The starting design is an 83-residue minibinder that rests its first two helices against a helix of the target, a putative DNA binding protein from Mycobacteriaceae. Every structure and binding effect described here is computed, and none has been measured.

Target sequence: MAGKKIELGASGKVVAANVKRLRNNREYKWLSQQLQALGRDITPLAVRRIEESDRRVDVDDLIALAVALEVSPATLLTPHTGSDPEERVELNGVEMPVAYLWGWLRGDNELPRPDENGIPAFSAVFLSRALPPWRFAELEKEWARNQAHFNAAVARKHGNNGDDQ

Starting design: LAETISPDDEEILFRAVLSPFDPPPEQLPVIREVLASITEEVLEEALERFRNHPEMKGEARERFPEKAEALRRLYREVQRALQ

Predicted complex (target, then binder):
Amino acid sequence: MAGKKIELGASGKVVAANVKRLRNNREYKWLSQQLQALGRDITPLAVRRIEESDRRVDVDDLIALAVALEVSPATLLTPHTGSDPEERVELNGVEMPVAYLWGWLRGDNELPRPDENGIPAFSAVFLSRALPPWRFAELEKEWARNQAHFNAAVARKHGNNGDDQ
Amino acid sequence: LAETISPDDEEILFRAVLSPFDPPPEQLPVIREVLASITEEVLEEALERFRNHPEMKGEARERFPEKAEALRRLYREVQRALQ
């Protein structure tokens, strides 16, 4: 550490708050022991510092915290807003419903563009890059079945000179 | 504007809403054609039938609110262009 003071960004503060909430008043020593069993040498004091936003959480620690707390990394990265999926949260200066952030973390949608009112898009280009190949292949199969019905309806609408099948 | 929607027109809208992907640009003209031919009341009745459709389940059901709102926006755009 070059300096004595760090300043966490919004994501680091979200993780800190979620770790505190999920530790659920169990001892810092308890969580430290879980993390050490996972190969992360994080002391009880370091756990406290993480929760107080006084210590950064690197990627390996994020994964270990998710395992220890029995949640996904996406849970740790998502502000805990209760039951309203429309509650607005911010990422990199862009406000969106928390449900959109959750979807983006799972690869289910794009992030909103600032000028698009926060509505997610389901573009095939984004999804082909964001999802694992097997998951995208499932969407492609769903799309292909759906497209057969779409195309048949369009053909019937525009007519094919009318032999009734 | 029609007081009802033909089965084929309804199927076109249903498949647009059910799709896991946004409509590709080549599908927009026929979707716009259907939207231009119906009233807002007919559209909303169709969307309610879609929400309750047996195929509207699992992940498709999770996408439905966003898909329905996208279709409503396209409807408003189409109707504004007709004025």
């Amino acid at each position: 550490m070059a300096g004595k003071k760090i300043e966490l960004g919004a994501s680091g503060k979200v993780v800190a708050a979620n770790v505190k909430r999920l530790r659920n008043n169990r001892e810092y020593k308890w969580l430290s022991q879980q993390l050490q069993a996972l190969g992360r040498d994080i002391t009880p004091l370091a756990v406290r510092r993480i929760e107080e936003s006084d210590r950064r959480v690197d990627v390996d620690d994020l994964i270990a915290l998710a395992v220890a707390l029995e949640v996904s990394p996406a849970t740790l990265l998502t502000p805990h807003t209760g039951s309203d999926p429309e509650e607005r949260v911010e990422l990199n200066g862009v406000e969106m419903p928390v449900a959109y952030l959750w979807g983006w973390l799972r690869g289910d949608n794009e992030l909103p563009r600032p000028d698009e009112n926060g509505i997610p898009a389901f573009s095939a280009v984004f999804l082909s890059r964001a999802l694992p190949p097997w998951r995208f292949a499932e969407l492609e199969k769903e799309w292909a079945r759906n497209q057969a019905h779409f195309n048949a309806a369009v053909a019937r609408k525009h007519g094919n000179n009318g032999d009734d099948q | 504007l029609a007081e009802t929607i033909s089965p084929d027109d309804e199927e076109i809208l249903f498949r647009a809403v059910l799709s896991p992907f946004d409509p590709p640009p080549e599908q927009l003209p026929v979707i716009r054609e259907v939207l231009a031919s119906i009233t807002e009341e007919v559209l909303e009745e169709a969307l309610e039938r879609f929400r309750n459709h047996p195929e509207m389940k699992g992940e498709a059901r999770e996408r439905f609110p966003e898909k329905a709102e996208a279709l409503r926006r396209l409807y408003r755009e189409v109707q504004r262009a007709l004025q």

Binder I12, V30 and I31 gather around target F150, while nearby acidic side chains pair with target R156 and K157. In the binder's loop, P20 and F21 meet target L139 and W143, and binder helix 4 lies across target I119 and F122. Each design edits the baseline, meaning the best design so far, and is compared with it.

What happens with R15H in helix 1, E55R in a loop and P65R in helix 4?

Prediction: The design scores above the start and becomes the baseline. H15 keeps arginine's contact with target H149 and F150 but gives up hydrogen bonds to target N146. R55 only grazes the target, while R65 forms a salt bridge with target E86 where proline had no lasting contact. That bridge may help, though the edits are not separated here.

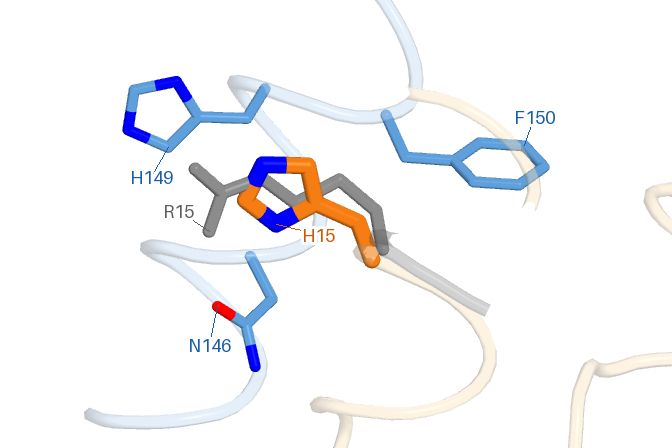
R15H beside target N146, H149 and F150, with the old side chain gray, the new one orange and target residues blue. Only one of the repeated predictions is pictured each time, with dashes for its possible hydrogen bonds; the text counts only contacts that most of the models share.

How do D8Y, E11T and I12D in helix 1 fare?

Prediction: They score far below the baseline. Binder D8 and E11 had paired with target R156, and I12 had nestled among target F150, A153 and V154. The variant cannot be placed reliably, plausibly because it removes salt bridges and brings charge to a hydrophobic patch.

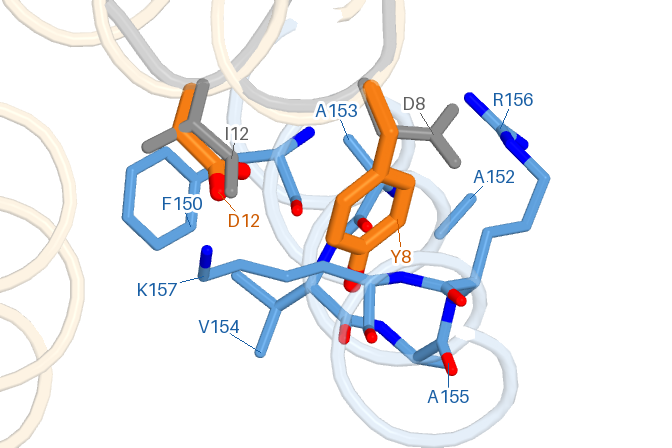
I12D and D8Y laid onto the earlier pose, near target F150, V154, R156 and K157.

What about S19Y and P20I in the loop, with Q27Y in helix 2?

Prediction: This design is predicted to bind far worse. Y19 finds no stable partner, and Y27 makes the same contacts as glutamine. I20 retains target W143 but loses proline's contact with target L139 and E142, and the binder shifts. The loop may depend on proline's rigid shape.

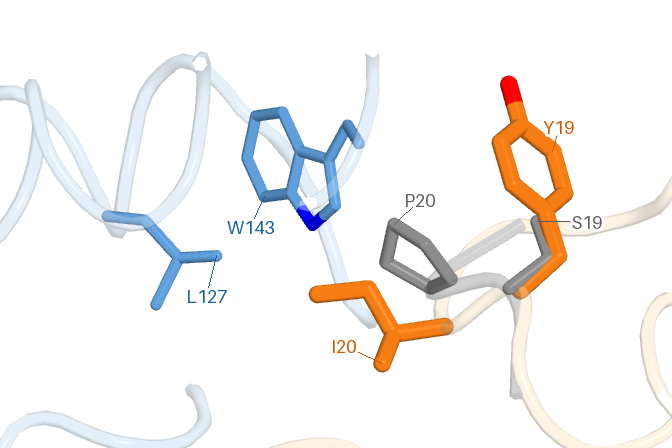
P20I and S19Y near target L127 and W143, with the old binder laid onto the new pose.

What does R65M do in helix 4?

Prediction: It scores below the baseline. Uncharged methionine only brushes target P85, E86 and A99, suggesting that arginine's salt bridge to E86 is useful.

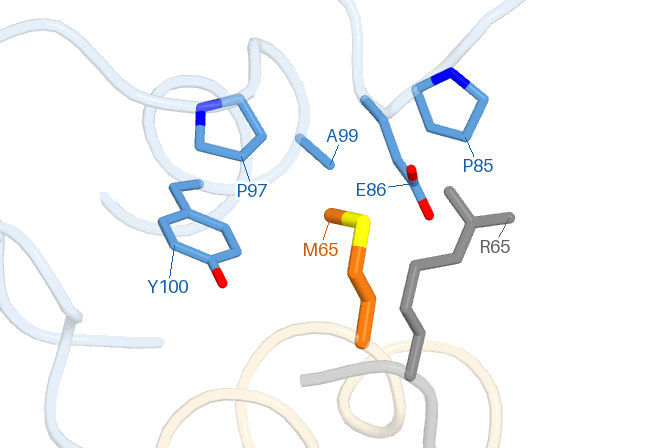
R65M beside target P85, E86, A99 and Y100.

Suppose Q27N in helix 2 joins A60R and R63E in helix 4: what follows?

Prediction: Binding is expected to be worse. N27 preserves the hydrogen bond to target Q147. R60 gains a salt bridge with target E142, while E63 loses the one arginine made there. The new pairing may not make up for the charge reversal.

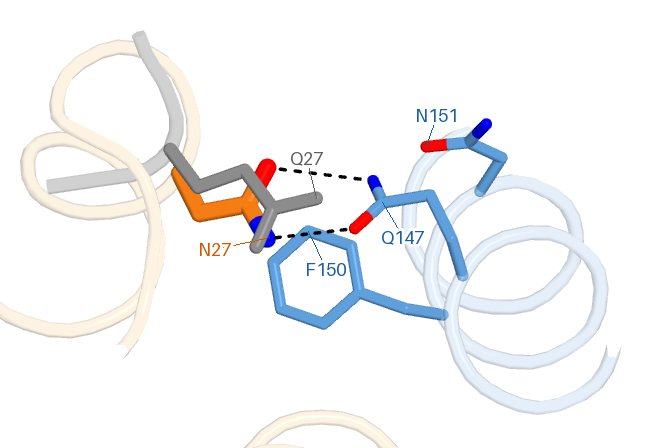
Q27N beside target Q147, F150 and N151.

Where does the loop edit D22G leave the design?

Prediction: It scores about level with the baseline and is not kept. Aspartate's hydrogen bonds to the backbone of target F122 disappear, but binder F21 gains backbone bonding to target S123, which may compensate.

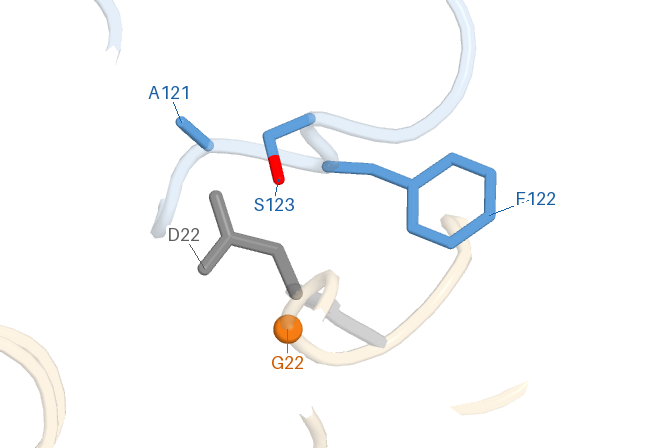
D22G beside target A121, F122 and S123.

How does H15I in helix 1 compare?

Prediction: The design is predicted to bind worse. Isoleucine still touches target H149 and F150 and adds N146, so its own contacts do not explain the drop. Losses nearby, including binder E11's salt bridge to target R156, may matter more.

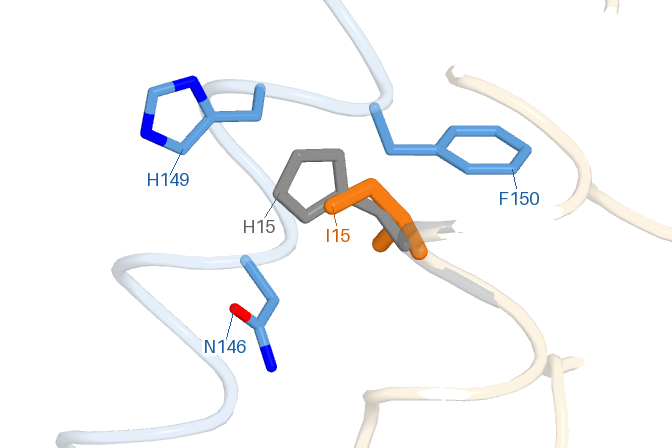
H15I beside target N146, H149 and F150.

What comes of H15N and L18Y in helix 1, plus R63E in helix 4?

Prediction: Together they score below the baseline. N15 gains hydrogen bonds to target N146, but Y18 loses leucine's close fit against that residue. E63 gives up the bridge to target E142 and sits near target D108, where like charges may repel.

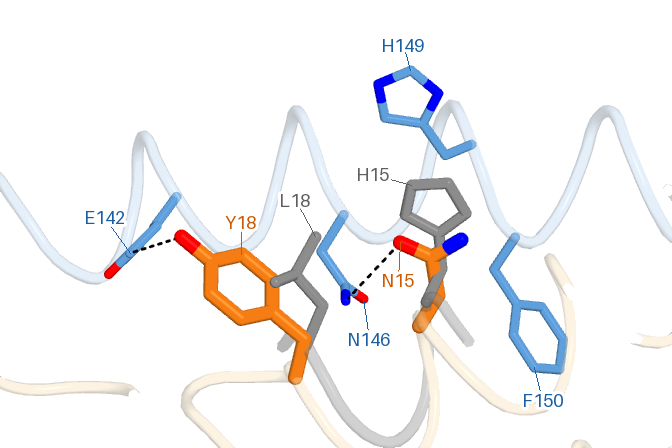
H15N and L18Y beside target E142, N146, H149 and F150.

What is the effect of F21M in the loop?

Prediction: Modelled binding is worse. Methionine reaches most of the same pocket, including target F136 and W143, but loses target L127. A broad aromatic ring probably fills this space better than a flexible chain.

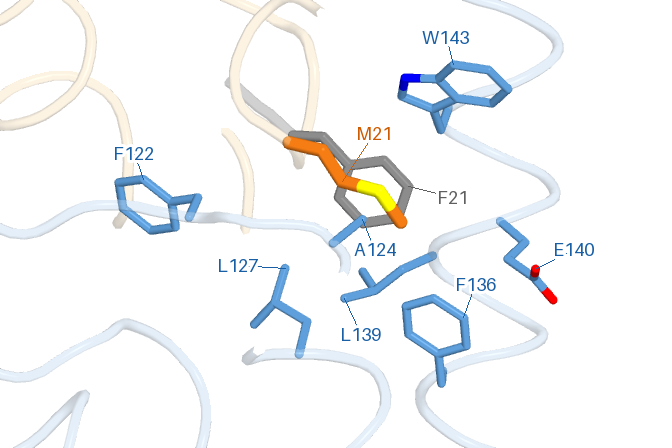
F21M among target A124, L127, F136, L139 and W143.

How does helix 4 respond to E59P, R65K and K67R?

Prediction: The design scores below the baseline. K65 still pairs with target E86, and R67 still meets target F122. P59 loses glutamate's salt bridge with target R135, and proline can strain a helix, making it a plausible but unproven cause.

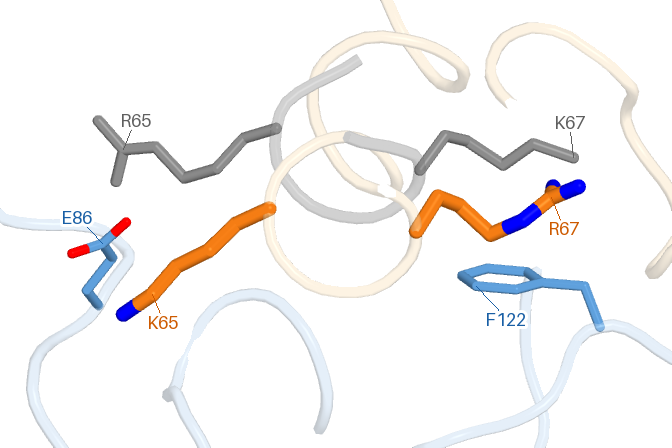
R65K and K67R beside target E86 and F122.

What if the loop carries P20F?

Prediction: It scores far below the baseline. Like isoleucine earlier, phenylalanine keeps target W143 but loses L139 and E142. Binder R63's bridge to target E142 also breaks. This lone edit supports the idea that compact, rigid proline suits the site.

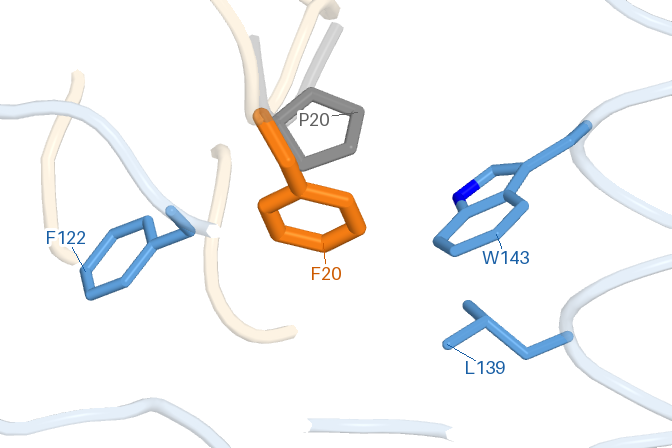
P20F near target F122, L139 and W143, with the old binder laid onto the new pose.

What does K67F bring to helix 4?

Prediction: The design is predicted to bind far worse. Lysine lay against target F122, whereas phenylalanine makes no lasting contact, and the contacts of binder helix 1 rearrange. A slender, positive side chain may suit the target's ring better.

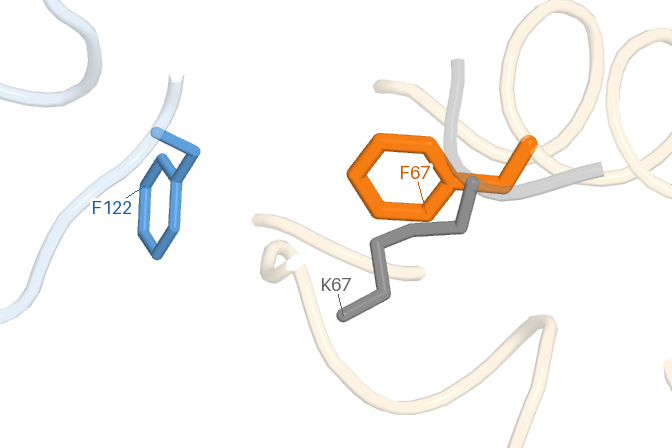
K67F beside target F122.

And K67Y at the same position?

Prediction: This also scores far below the baseline. Tyrosine loses target F122 and the binder shifts, so adding a hydroxyl does not appear to rescue an aromatic ring here.

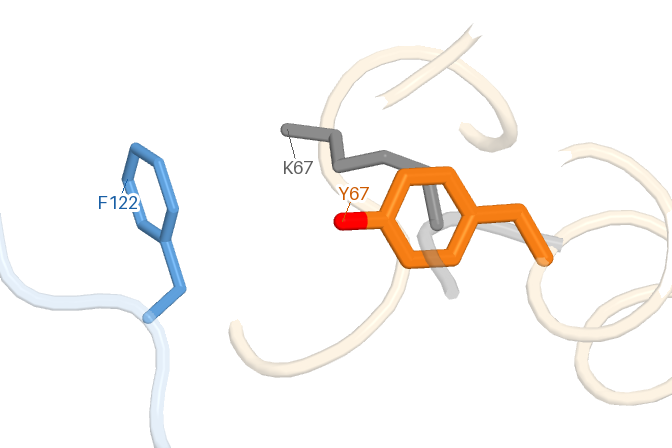
K67Y beside target F122.

How does R73E, further along helix 4, turn out?

Prediction: Computed binding is worse. Arginine touched target E116 and I119; glutamate holds neither, and the pose moves. Repulsion from the acidic E116 is a reasonable explanation.

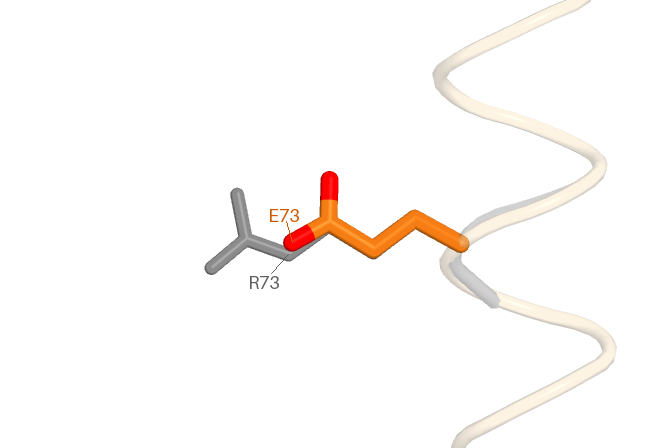
R73E, with the old binder laid onto the new pose and no target residue close enough to draw.

What results from E66A in helix 4?

Prediction: The design scores above the baseline and replaces it. Alanine keeps glutamate's contacts with target Y100, P120 and F122, and its backbone gains a hydrogen bond to Y100. A small nonpolar side chain probably fits among these rings more easily than a charged one.

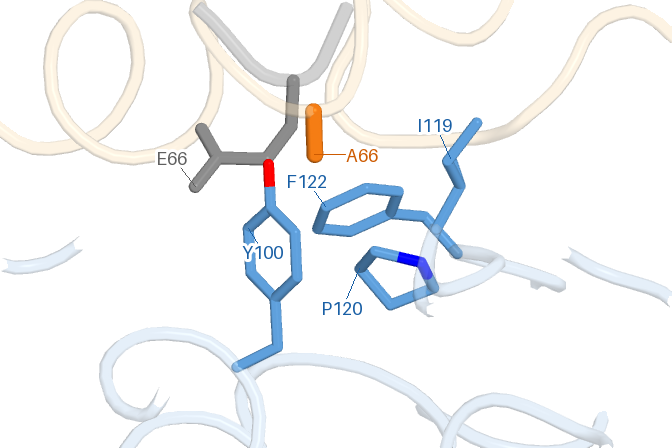
E66A among target Y100, I119, P120 and F122.

What do E59D, E62R and E69A do in the same helix?

Prediction: The design is predicted to bind better, and all three edits are kept. D59 retains the bridge to target R135, though near the target's acidic E138 and E142, and A69 still touches target I119. Binder E62 paired with target R106 and sat near D108; R62 pairs with target D108 and sits near R106 and R135. With attractions and repulsions traded, the contacts single out no cause.

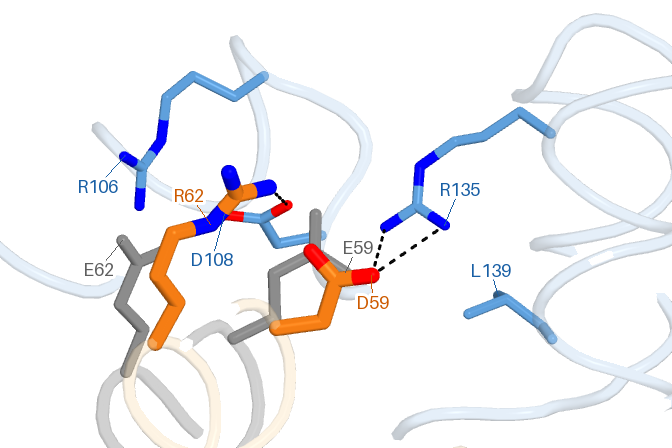
E59D and E62R beside target R106, D108, R135 and L139.

This last design is the best overall and scores far above the start, with a confidently modelled interface. It carries R15H, E55R, E59D, E62R, P65R, E66A and E69A.

Final design: LAETISPDDEEILFHAVLSPFDPPPEQLPVIREVLASITEEVLEEALERFRNHPRMKGDARRRFRAKAAALRRLYREVQRALQ

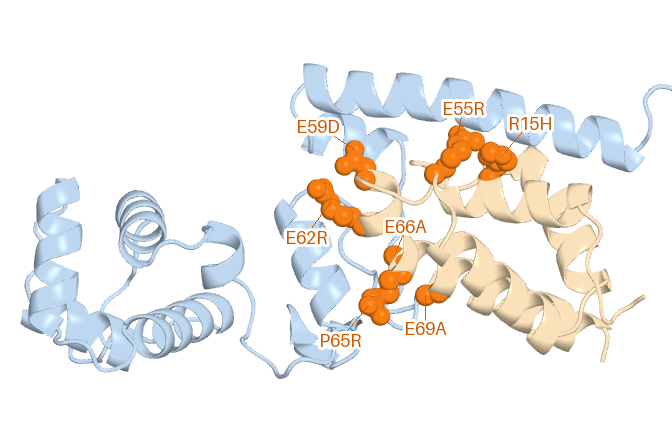
The whole final complex, with the target pale blue, the binder pale orange and side chains that differ from the start as orange spheres.

For this target, the predictions favor hydrophobic contacts bordered by matched charges. Binder I12, V30 and I31 cover the patch around target F150, while acidic binder residues 8, 9, 11 and 33 pair with target R156 and K157. The binder's loop does best with proline at 20 and phenylalanine at 21 against target L139 and W143, and it tolerates glycine at 22.

On binder helix 4, they favor small alanine at 66, lysine at 67 against target F122, and arginines at 63, 65 and 73 facing target E142, E86 and E116, respectively. They argue against aromatic rings at binder position 67, larger replacements for P20, isoleucine at 15 and loss of positive charge at 65 or 73. Acidic side chains at binder positions 12 and 63 also look best avoided, although that evidence comes only from combined edits.